User: The target is a putative pterin-4-alpha-carbinolamine dehydratase from the Terrabacteria group.

Target sequence: MALLTPEEIRARLTALPDWHLAADGIRKTYSFPDFRKAINFVNAVADIAEARQHHPEIAIRYNKVTLTSLSHDVGQVTERDLELAEQLEQIPL

Starting antibody Fv, numbered sequentially along each chain: VH: QVQLQQPGAELVKPGASVKLSCKASGYTFTGGIFNWVKQRPGQGLEWIGNIFLADGYVNYNERFKSKATLTVDTSSSTAYMQLSSLTSDDSAVYYCARPGPRTGAFAYWGQGTLVTVSA VL: EIVMTQAAPSVPVTPGESVSISCRSSKSVLFSNGNSYVYWFLQRPGQSPQLLIYRESNRASGVPDRFSGSGSGTAFTLRISRVEAEDVGVYYCLQARYVPLTFGAGTKLELK

The two are predicted to dock like this:
Amino acid sequence: MALLTPEEIRARLTALPDWHLAADGIRKTYSFPDFRKAINFVNAVADIAEARQHHPEIAIRYNKVTLTSLSHDVGQVTERDLELAEQLEQIPL
Amino acid sequence: QVQLQQPGAELVKPGASVKLSCKASGYTFTGGIFNWVKQRPGQGLEWIGNIFLADGYVNYNERFKSKATLTVDTSSSTAYMQLSSLTSDDSAVYYCARPGPRTGAFAYWGQGTLVTVSA
Amino acid sequence: EIVMTQAAPSVPVTPGESVSISCRSSKSVLFSNGNSYVYWFLQRPGQSPQLLIYRESNRASGVPDRFSGSGSGTAFTLRISRVEAEDVGVYYCLQARYVPLTFGAGTKLELK
């Protein structure tokens, strides 16, 4: 598995709306009209994460959901994190 | 509701610099990207680069790396592009653009700033 | 750098006709999820570009359903059925898979 440089990761994030590279992974915060819709989104995220066997950190603050993805076995962002983000962007809202 | 506000025009002299602004409104910006695009009169679109709001990291098109400097002020949700050592080749409309949350790429566009470099 | 080629600089059309505008990438811009990161914009005279199609085939919000996008490999097509007068302008494709992001040279849609 080829490791990605921070430059390569940020170039890839140009195509992923509002994802950015943070110290602890790639991150995006989603906002929803209400808590119920935020929870529905989190359940859809869980389905994808289980299917891919790769799980983001999920923080829920009322109507906002923050996802952070990092490959803990490598200690950095990898192609698996970027692929997860690509899949998550296809969730219907 | 999302708007990107740019000044309409800038008249500048050769050799000078100009700093163009793009102010975003309509939602809170804590992450995301501003893109900058050049269009000479009657010509196509050229991507200059983008800047990440979270940390100010810039991806430059190599062709513009010595011409353009991108910065952001996150407290005012404003992106800036400074163009240096201006020549007539720099006369163009400069757009800022942002991806949409679902669409990616350039869902939101400013009205553009016409830069005219004239002695 | 990825070259996006729009071979036709202009396409004349009669209102009510259907038209296709082509774009070809010099390299695959496909992501692992099966989407090509190709985007289509319309720039009407005197206006900023407007997003029509994102990620090859998805219609942007507010864009009429007579606009559609498709692709096969490195070849991409914007189709406009039942062209209206307000559809005149320059159509650009864009690839957003690789930095630098690159636009095609544009295809001008003109009324006959």
């Amino acid at each position: 598995m080829a490791l990605l440089t921070p430059e390569e990761i940020r170039a890839r994030l140009t195509a992923l709306p509002d994802w950015h590279l943070a110290a602890d992974g790639i991150r995006k915060t989603y906002s929803f009209p209400d808590f119920r819709k935020a929870i529905n989104f989190v359940n859809a995220v869980a389905d994808i994460a289980e299917a891919r066997q790769h799980h983001p950190e999920i923080a829920i603050r009322y109507n906002k959901v923050t996802l952070t993805s990092l490959s803990h076995d490598v200690g950095q962002v990898t192609e698996r994190d970027l692929e997860l983000a690509e899949q998550l962007e296809q969730i219907p809202l | 509701q999302v708007q990107l506000q740019q000044p309409g025009a800038e008249l500048v002299k050769p050799g000078a610099s100009v700093k163009l602004s793009c102010k975003a409104s309509g939602y809170t910006f804590t992450g995301g990207i501003f893109n900058w695009v050049k269009q000479r009169p009657g010509q196509g679109l050229e991507w200059i680069g983008n800047i990440f709001l979270a940390d100010g990291y810039v991806n430059y098109n190599e062709r513009f790396k010595s011409k353009a400097t991108l910065t952001v002020d996150t407290s005012s949700s404003t992106a800036y592009m400074q163009l240096s050592s201006l020549t007539s080749d720099d006369s163009a409309v400069y757009y800022c653009a942002r991806p949409g949350p679902r669409t990616g790429a350039f869902a939101y566009w400013g009205q553009g700033t016409l830069v005219t470099v004239s002695a | 750098e990825i070259v996006m080629t729009q071979a036709a600089p202009s396409v004349p059309v009669t209102p009510g006709e259907s038209v296709s505008i082509s774009c070809r990438s010099s390299k695959s811009v496909l992501f692992s999820n099966g989407n090509s990161y190709v985007y289509w914009f319309l720039q009407r005279p005197g206006q900023s570009p407007q997003l029509l199609i994102y990620r090859e085939s998805n219609r942007a919000s507010g864009v009429p359903d007579r606009f559609s996008g498709s692709g096969s490999g490195t070849a991409f097509t914007l189709r406009i059925s039942r062209v209206e007068a307000e559809d005149v302008g320059v159509y650009y494709c864009l690839q957003a898979r690789y930095v630098p992001l690159t636009f095609g040279a544009g295809t001008k849609l003109e009324l006959k």

Model: All structures and outcomes here are model predictions, untested by experiment.

User: Is the mutant with heavy-chain p.Asn59Asp and p.Thr103Val an improvement over the starting design?

Model: No, it's predicted to be a large step backward. Heavy-chain Asn59, in CDR-H2, hydrogen-bonds to target Thr14, while Thr103, in CDR-H3, has no consistent contact. The mutant cannot be placed reliably on the target. A charge may be unwelcome where a neutral amide meets Thr14, but either substitution could be responsible. The starting design remains the template, the best design so far, on which each mutant is built.

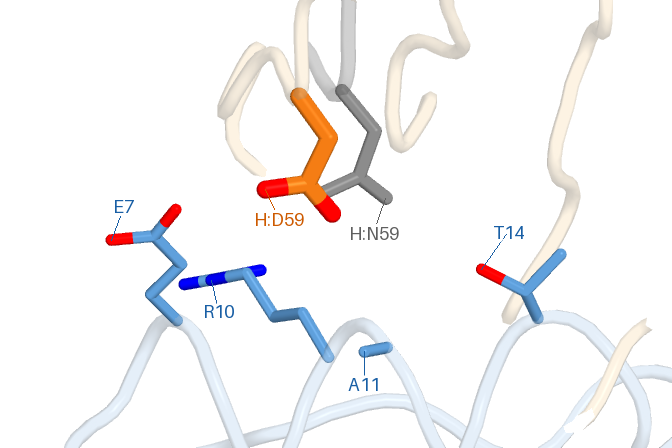
Heavy-chain p.Asn59Asp, with the old side chain gray, the new one orange, and target Glu7, Arg10, Ala11 and Thr14 blue. Throughout, dashed lines are the polar contacts of just the one model drawn; a bond that most other predictions lack is treated as absent in the text.

User: Say what heavy-chain p.Tyr57Leu does to the interaction.

Model: It loosens the modelled interaction sharply. Heavy-chain Tyr57, in CDR-H2, lies against target Arg10, and with leucine no dependable binding arrangement emerges. A flat aromatic ring probably supports arginine's charged group better than a branched aliphatic side chain can. The template keeps tyrosine.

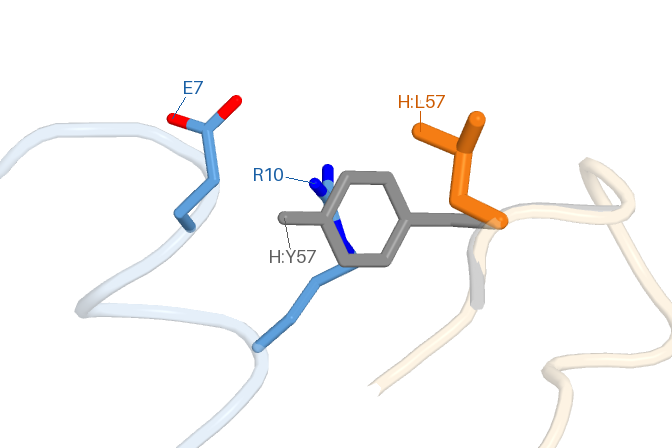
Heavy-chain p.Tyr57Leu beside target Glu7 and Arg10.

User: Does combining heavy-chain p.Gly32Arg with light-chain p.Asn35Leu gain or lose affinity?

Model: It loses predicted affinity, so neither is kept. Heavy-chain Gly32, in CDR-H1, only grazes target Asp18, as light-chain Asn35, in CDR-L1, does target Gln90. The mutant's placement is uncertain, and those faint original contacts don't explain the loss.

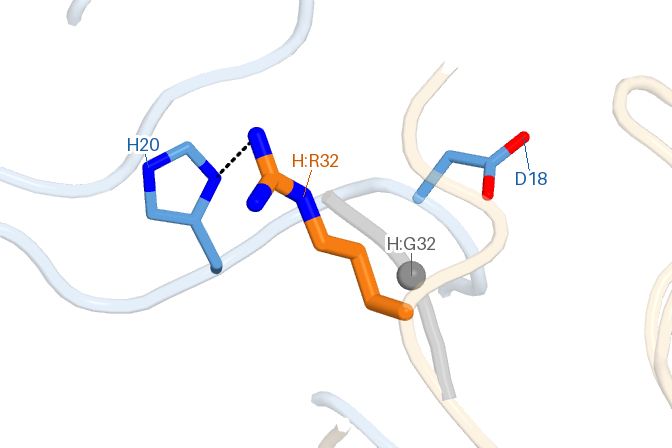
Heavy-chain p.Gly32Arg with target Asp18 and His20.

User: Is heavy-chain p.Phe52Tyr an improvement over the template?

Model: No, the prediction is a major step backward. Heavy-chain Phe52, in CDR-H2, rests against target Arg10 and Leu13, whereas the tyrosine mutant finds no convincing fit. The only addition is a hydroxyl, suggesting that this site lacks the room or a polar partner for it. Phenylalanine stays.

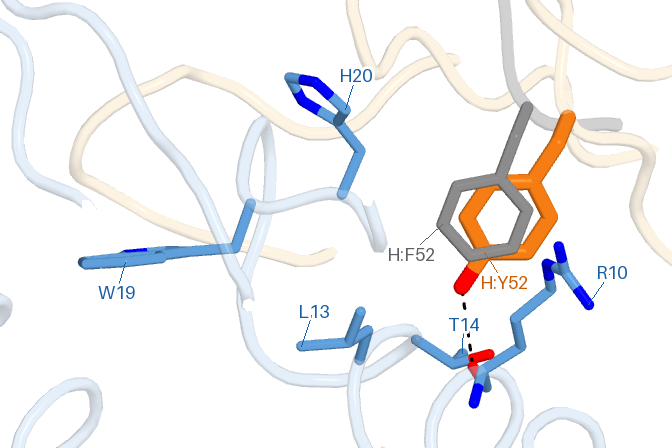
Heavy-chain p.Phe52Tyr among target Arg10, Leu13, Thr14, Trp19 and His20.

User: What do heavy-chain p.Phe52Trp and light-chain p.Val99Leu do together?

Model: They are expected to loosen the interaction. In the template, heavy-chain Phe52 meets target Arg10 and Leu13, and light-chain Val99, in CDR-L3, meets target Ala11. The mutant's contacts cannot be assigned with confidence. Both replacements are bulkier and could crowd this target helix, though their effects aren't separable. Neither is adopted.

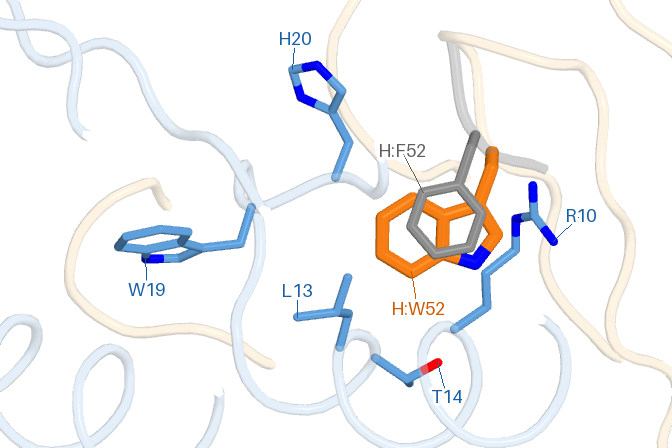
Heavy-chain p.Phe52Trp near target Arg10, Leu13 and His20.

User: Explain whether heavy-chain p.Gly31Asp with p.Pro101Gln gains or loses affinity.

Model: It gains predicted affinity. In CDR-H1, heavy-chain Gly31 only brushes target Asp18, whereas Asp31 sits against target His20. In CDR-H3, Pro101 skims target Pro17, Lys28 and Glu89, whereas Gln101 hydrogen-bonds through its backbone to target Lys28 and also bonds to the backbone of target Ser31. Heavy-chain Arg102 adds packing and a salt bridge with target Glu89, and light-chain Phe31 reaches target Arg12. Replacing proline frees the backbone and supplies hydrogen-bond donors, which may suit the target's strand, but neither substitution can take sole credit. Both enter the template.

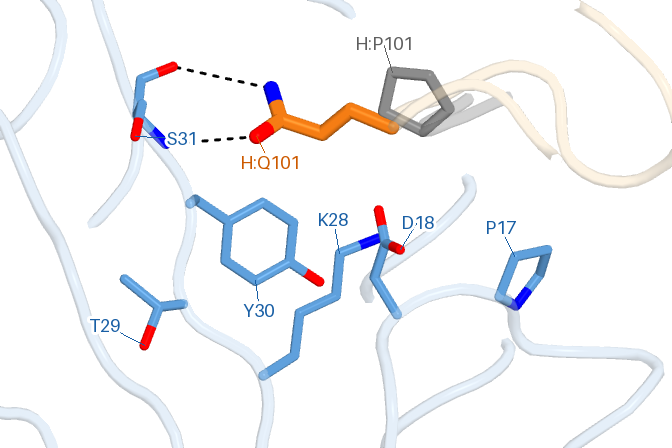
Heavy-chain p.Pro101Gln with target Pro17, Asp18 and Lys28 through Ser31.

User: Is heavy-chain p.Arg102Asn with light-chain p.Tyr37Trp an improvement?

Model: No, it's a computed step backward. Heavy-chain Asn102 still touches target Leu93 but lacks arginine's salt bridge to target Glu89 and its hydrogen bonds to the backbones of Glu89 and Ile91. In CDR-L1, light-chain Trp37 stays against target Glu86 and reaches Leu16, but gives up tyrosine's hydrogen bond to Glu86. The added packing apparently cannot repay the lost polar bonds. The template stands.

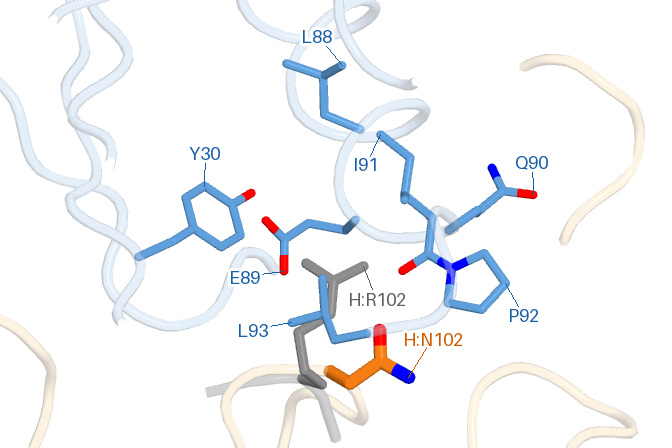
Heavy-chain p.Arg102Asn with target Tyr30 and Leu88 through Leu93.

User: Say what heavy-chain p.Pro99Leu and p.Gly104Leu do to the interaction.

Model: They loosen it greatly in the prediction and are discarded. Heavy-chain Pro99 leans on target Pro17, which heavy-chain Gly104 just reaches. The mutant has no well-defined position on the target. Two leucines may overfill this space or reshape CDR-H3, since proline and glycine both strongly influence loop geometry.

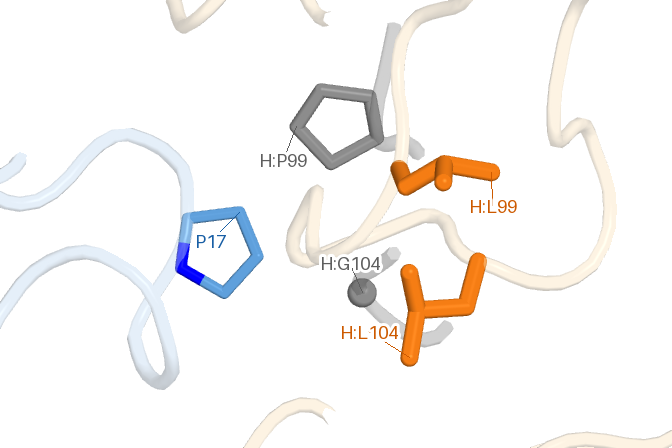
Heavy-chain p.Pro99Leu and p.Gly104Leu, overlaid on the template's pose, near target Pro17.

User: Does heavy-chain p.Tyr27Arg with light-chain p.Phe31Ser gain or lose affinity?

Model: It gains affinity in the model, and both are carried forward. Heavy-chain position 27, in CDR-H1, makes no lasting contact before or after. Light-chain Phe31 lies against target Arg12, Leu16, Leu82 and Glu86, while Ser31 instead hydrogen-bonds to Glu86. Light-chain Ser32 gains a hydrogen bond to target Glu83 and loses its backbone bond to Glu86, and light-chain Asn33 now bonds to target Arg52 and the Glu83 backbone. Heavy-chain Arg102 loses its packing and salt bridge with target Glu89. The smaller serine plausibly lets CDR-L1 settle onto this charged surface, although it isn't tested alone.

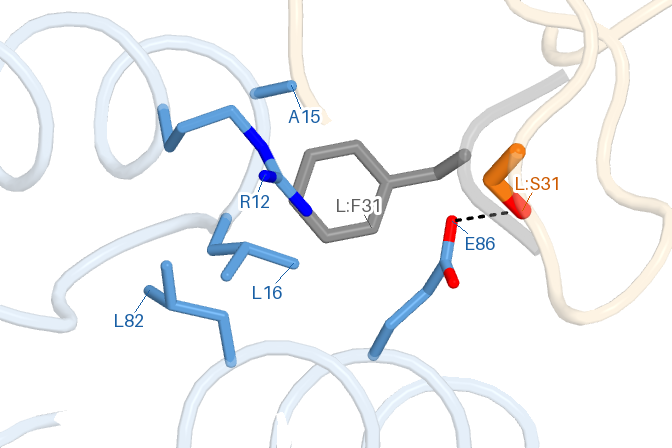
Light-chain p.Phe31Ser among target Arg12, Ala15, Leu16, Leu82 and Glu86.

User: Is light-chain p.Asn35Ile an improvement over the template?

Model: Yes, a predicted improvement. Light-chain Asn35 by now hydrogen-bonds to target Glu86 and Gln90 and rests on Glu86. Isoleucine gives up those bonds and nestles against both residues. Covering the carbon stems of these side chains may be worth more than hydrogen bonds that water can also supply. Isoleucine joins the template.

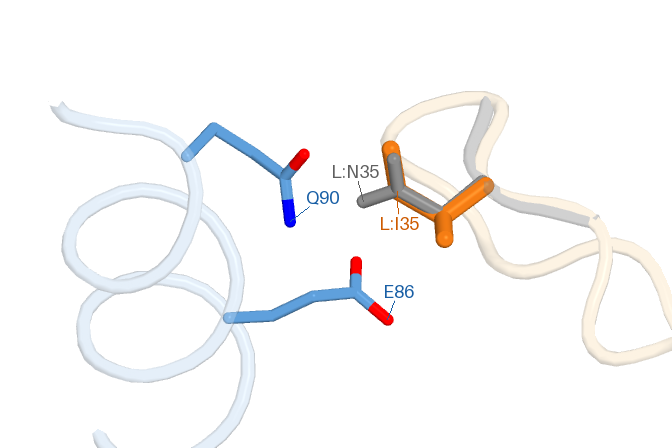
Light-chain p.Asn35Ile beside target Glu86 and Gln90.

User: What does heavy-chain p.Phe29Ser do to the interaction?

Model: Nothing notable; the modelled interaction holds. Heavy-chain Phe29, in CDR-H1, has no regular target partner, and serine only brushes target Asp18. Heavy-chain Asp31 picks up contact with target His20, without evident benefit. The position seems peripheral, and the template is unchanged.

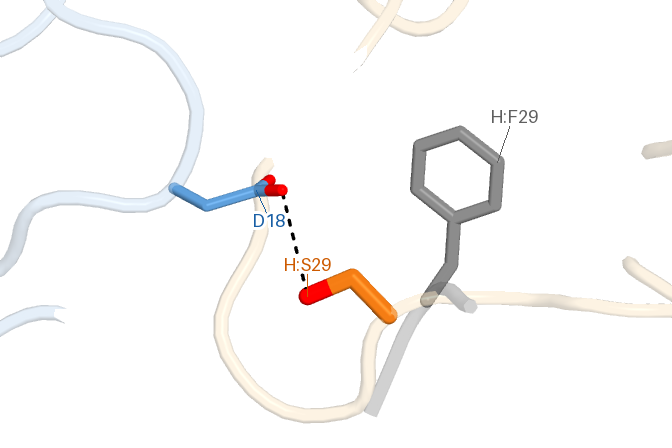
Heavy-chain p.Phe29Ser with target Asp18.

User: Explain whether heavy-chain p.Arg27Tyr with p.Ala107Gly gains or loses affinity.

Model: Neither; predicted affinity is conserved. Neither position engages the target steadily in either form, though heavy-chain Pro99 gains contact with target Pro17 and heavy-chain Arg102 bonds to the backbone of target Leu93. Restoring tyrosine at no apparent cost hints that light-chain Ser31 drives the earlier gain, but the accompanying CDR-H3 substitution leaves some doubt. The template stays.

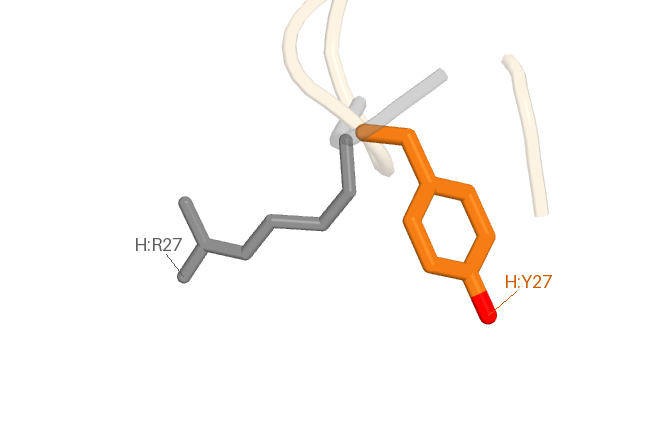
Heavy-chain p.Arg27Tyr, with no target residue near enough to draw.

User: Is heavy-chain p.Thr28Ile with p.Thr103Asp an improvement?

Model: No, it's expected to be a step backward, and neither is kept. These CDR-H1 and CDR-H3 positions lack stable target contacts before and after. Elsewhere, heavy-chain Ile33 leaves target Thr14, while heavy-chain Pro99 and Gln101 gain contacts with target Pro17 and Lys28, respectively. These mixed shifts don't clearly explain the loss.

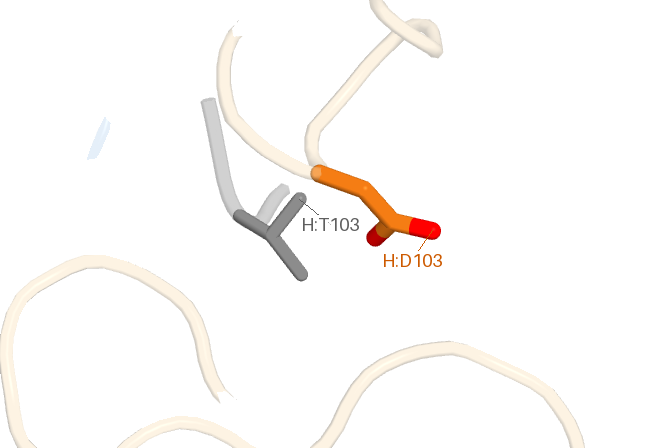
Heavy-chain p.Thr103Asp, with no target residue close enough to show.

User: Say what heavy-chain p.Tyr57Phe and light-chain p.Ile35Ala do to the interaction.

Model: They loosen the predicted interaction. Heavy-chain Phe57 preserves tyrosine's packing against target Glu7 and Arg10. Light-chain Ala35, however, scarcely reaches target Gln90, where isoleucine covers both Glu86 and Gln90. Heavy-chain Ile33 also loses target Thr14. The shortened light-chain residue is a likely cause, but the missing hydroxyl could contribute. Both are dropped.

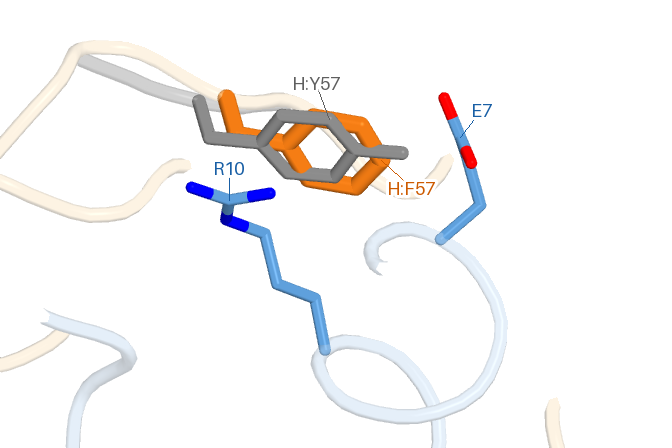
Heavy-chain p.Tyr57Phe beside target Glu7 and Arg10.

User: Does heavy-chain p.Ile33Asp with p.Ala54Val gain or lose affinity?

Model: Neither; computed affinity is about the same. In CDR-H1, heavy-chain Asp33 gives up isoleucine's contact with target Thr14, while in CDR-H2, Val54 meets target His20 as alanine does. Heavy-chain Phe52 loses His20, and heavy-chain Gln101 gains a backbone hydrogen bond to target Lys28. The isoleucine contact seems dispensable, unless the other changes compensate. The template remains.

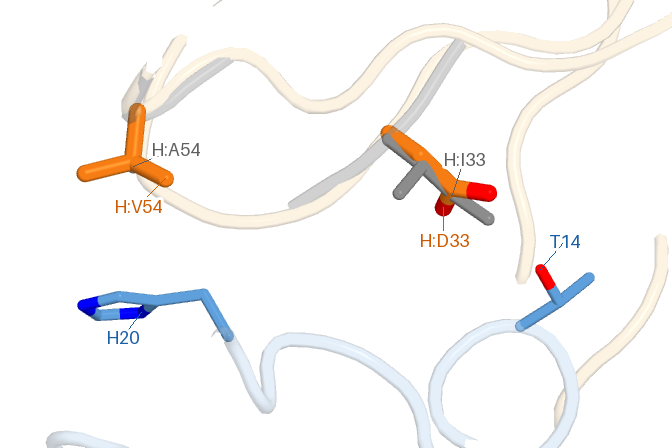
Heavy-chain p.Ile33Asp and p.Ala54Val with target Thr14 and His20.

User: Is heavy-chain p.Phe52Leu with light-chain p.Asn33Lys an improvement?

Model: No, it's modelled as a large step backward. Heavy-chain Leu52 retains target Arg10 and Leu13 but misses His20. Light-chain Asn33 hydrogen-bonds to target Arg52, Glu86 and the Glu83 backbone, whereas lysine puts a positive charge beside Arg52. Light-chain Ser31 and Tyr37 also lose their bonds to Glu86, although light-chain Arg97 gains a salt bridge to it. Repulsion, a disrupted network and reduced packing may all contribute. Neither substitution is kept.

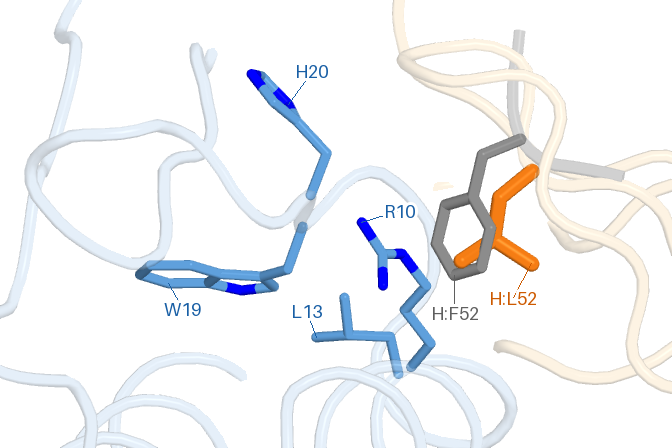
Heavy-chain p.Phe52Leu among target Arg10, Leu13, Trp19 and His20.

User: What does light-chain p.Leu101Ile do to the interaction?

Model: Nothing notable; it's predicted to hold. Both side chains at this CDR-L3 position rest against target Thr14, which seems to accept either similarly sized hydrophobic shape. The template keeps leucine.

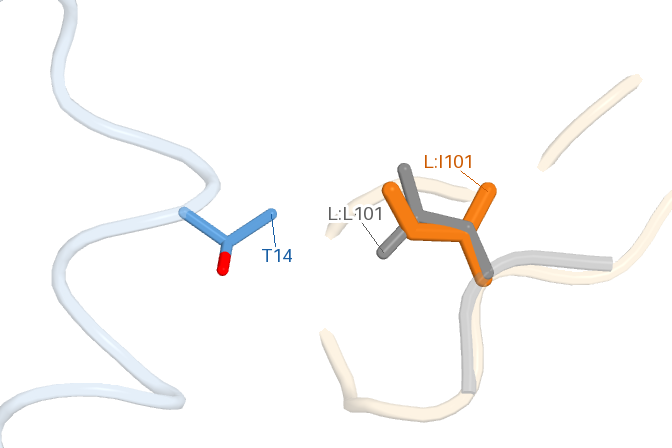
Light-chain p.Leu101Ile beside target Thr14.

User: Explain whether heavy-chain p.Phe52Arg with p.Asn59Tyr gains or loses affinity.

Model: It loses a great deal of predicted affinity. Heavy-chain Phe52 contacts target Arg10, Leu13 and His20, and heavy-chain Asn59 hydrogen-bonds to target Thr14 and the Arg10 backbone. The mutant yields no trustworthy complex. Arginine might repel Arg10, and tyrosine may be too large to reproduce asparagine's bonds. The template is retained.

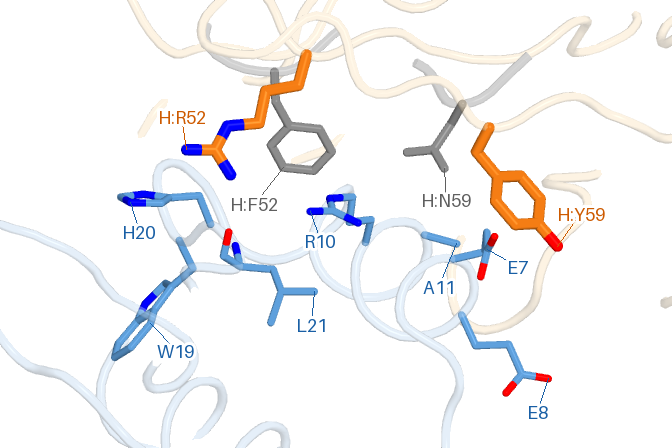
Heavy-chain p.Phe52Arg and p.Asn59Tyr near target Glu7, Arg10, Ala11 and His20.

User: Which design is best overall, and what does this target want from a binder?

Model: The best carries heavy-chain p.Tyr27Arg, p.Gly31Asp and p.Pro101Gln with light-chain p.Phe31Ser and p.Asn35Ile. It is predicted to bind far better than the start, with a confidently modelled interface.

Its sequence: VH: QVQLQQPGAELVKPGASVKLSCKASGRTFTDGIFNWVKQRPGQGLEWIGNIFLADGYVNYNERFKSKATLTVDTSSSTAYMQLSSLTSDDSAVYYCARPGQRTGAFAYWGQGTLVTVSA VL: EIVMTQAAPSVPVTPGESVSISCRSSKSVLSSNGISYVYWFLQRPGQSPQLLIYRESNRASGVPDRFSGSGSGTAFTLRISRVEAEDVGVYYCLQARYVPLTFGAGTKLELK

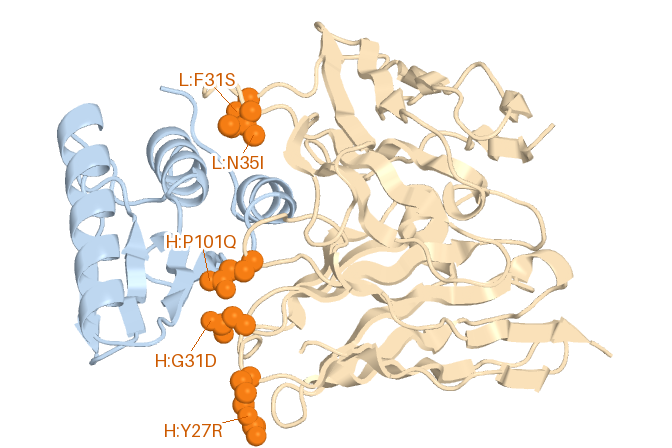
The whole final complex, with the target pale blue, the binder pale orange and side chains that differ from the start as orange spheres.

The predictions favor aromatic packing and neutral hydrogen bonding around target Arg10, Leu13 and Thr14. Heavy-chain Phe52 and Tyr57 provide the rings, Asn50 and Asn59 bond to target Thr14, and heavy-chain Asp55 adds a salt bridge to target Arg10. Light-chain Val99 and Leu101 supply aliphatic packing, with isoleucine equally acceptable at 101.

Around target Arg52, Glu83, Glu86 and Gln90, they favor hydrogen bonds from light-chain Ser31, Ser32, Asn33 and Tyr37, flanked by hydrophobic Ile35. Heavy-chain Asp31 and Gln101 are favored as a pair, and heavy-chain Arg102 contacts target Leu93.

They argue most directly against tyrosine at heavy-chain 52 and leucine at heavy-chain 57. With less certainty, because the substitutions come in pairs, they also discourage other replacements of heavy-chain Phe52, changes to heavy-chain Asn59, added bulk facing target Pro17, alanine at light-chain 35, and a positive charge beside target Arg52.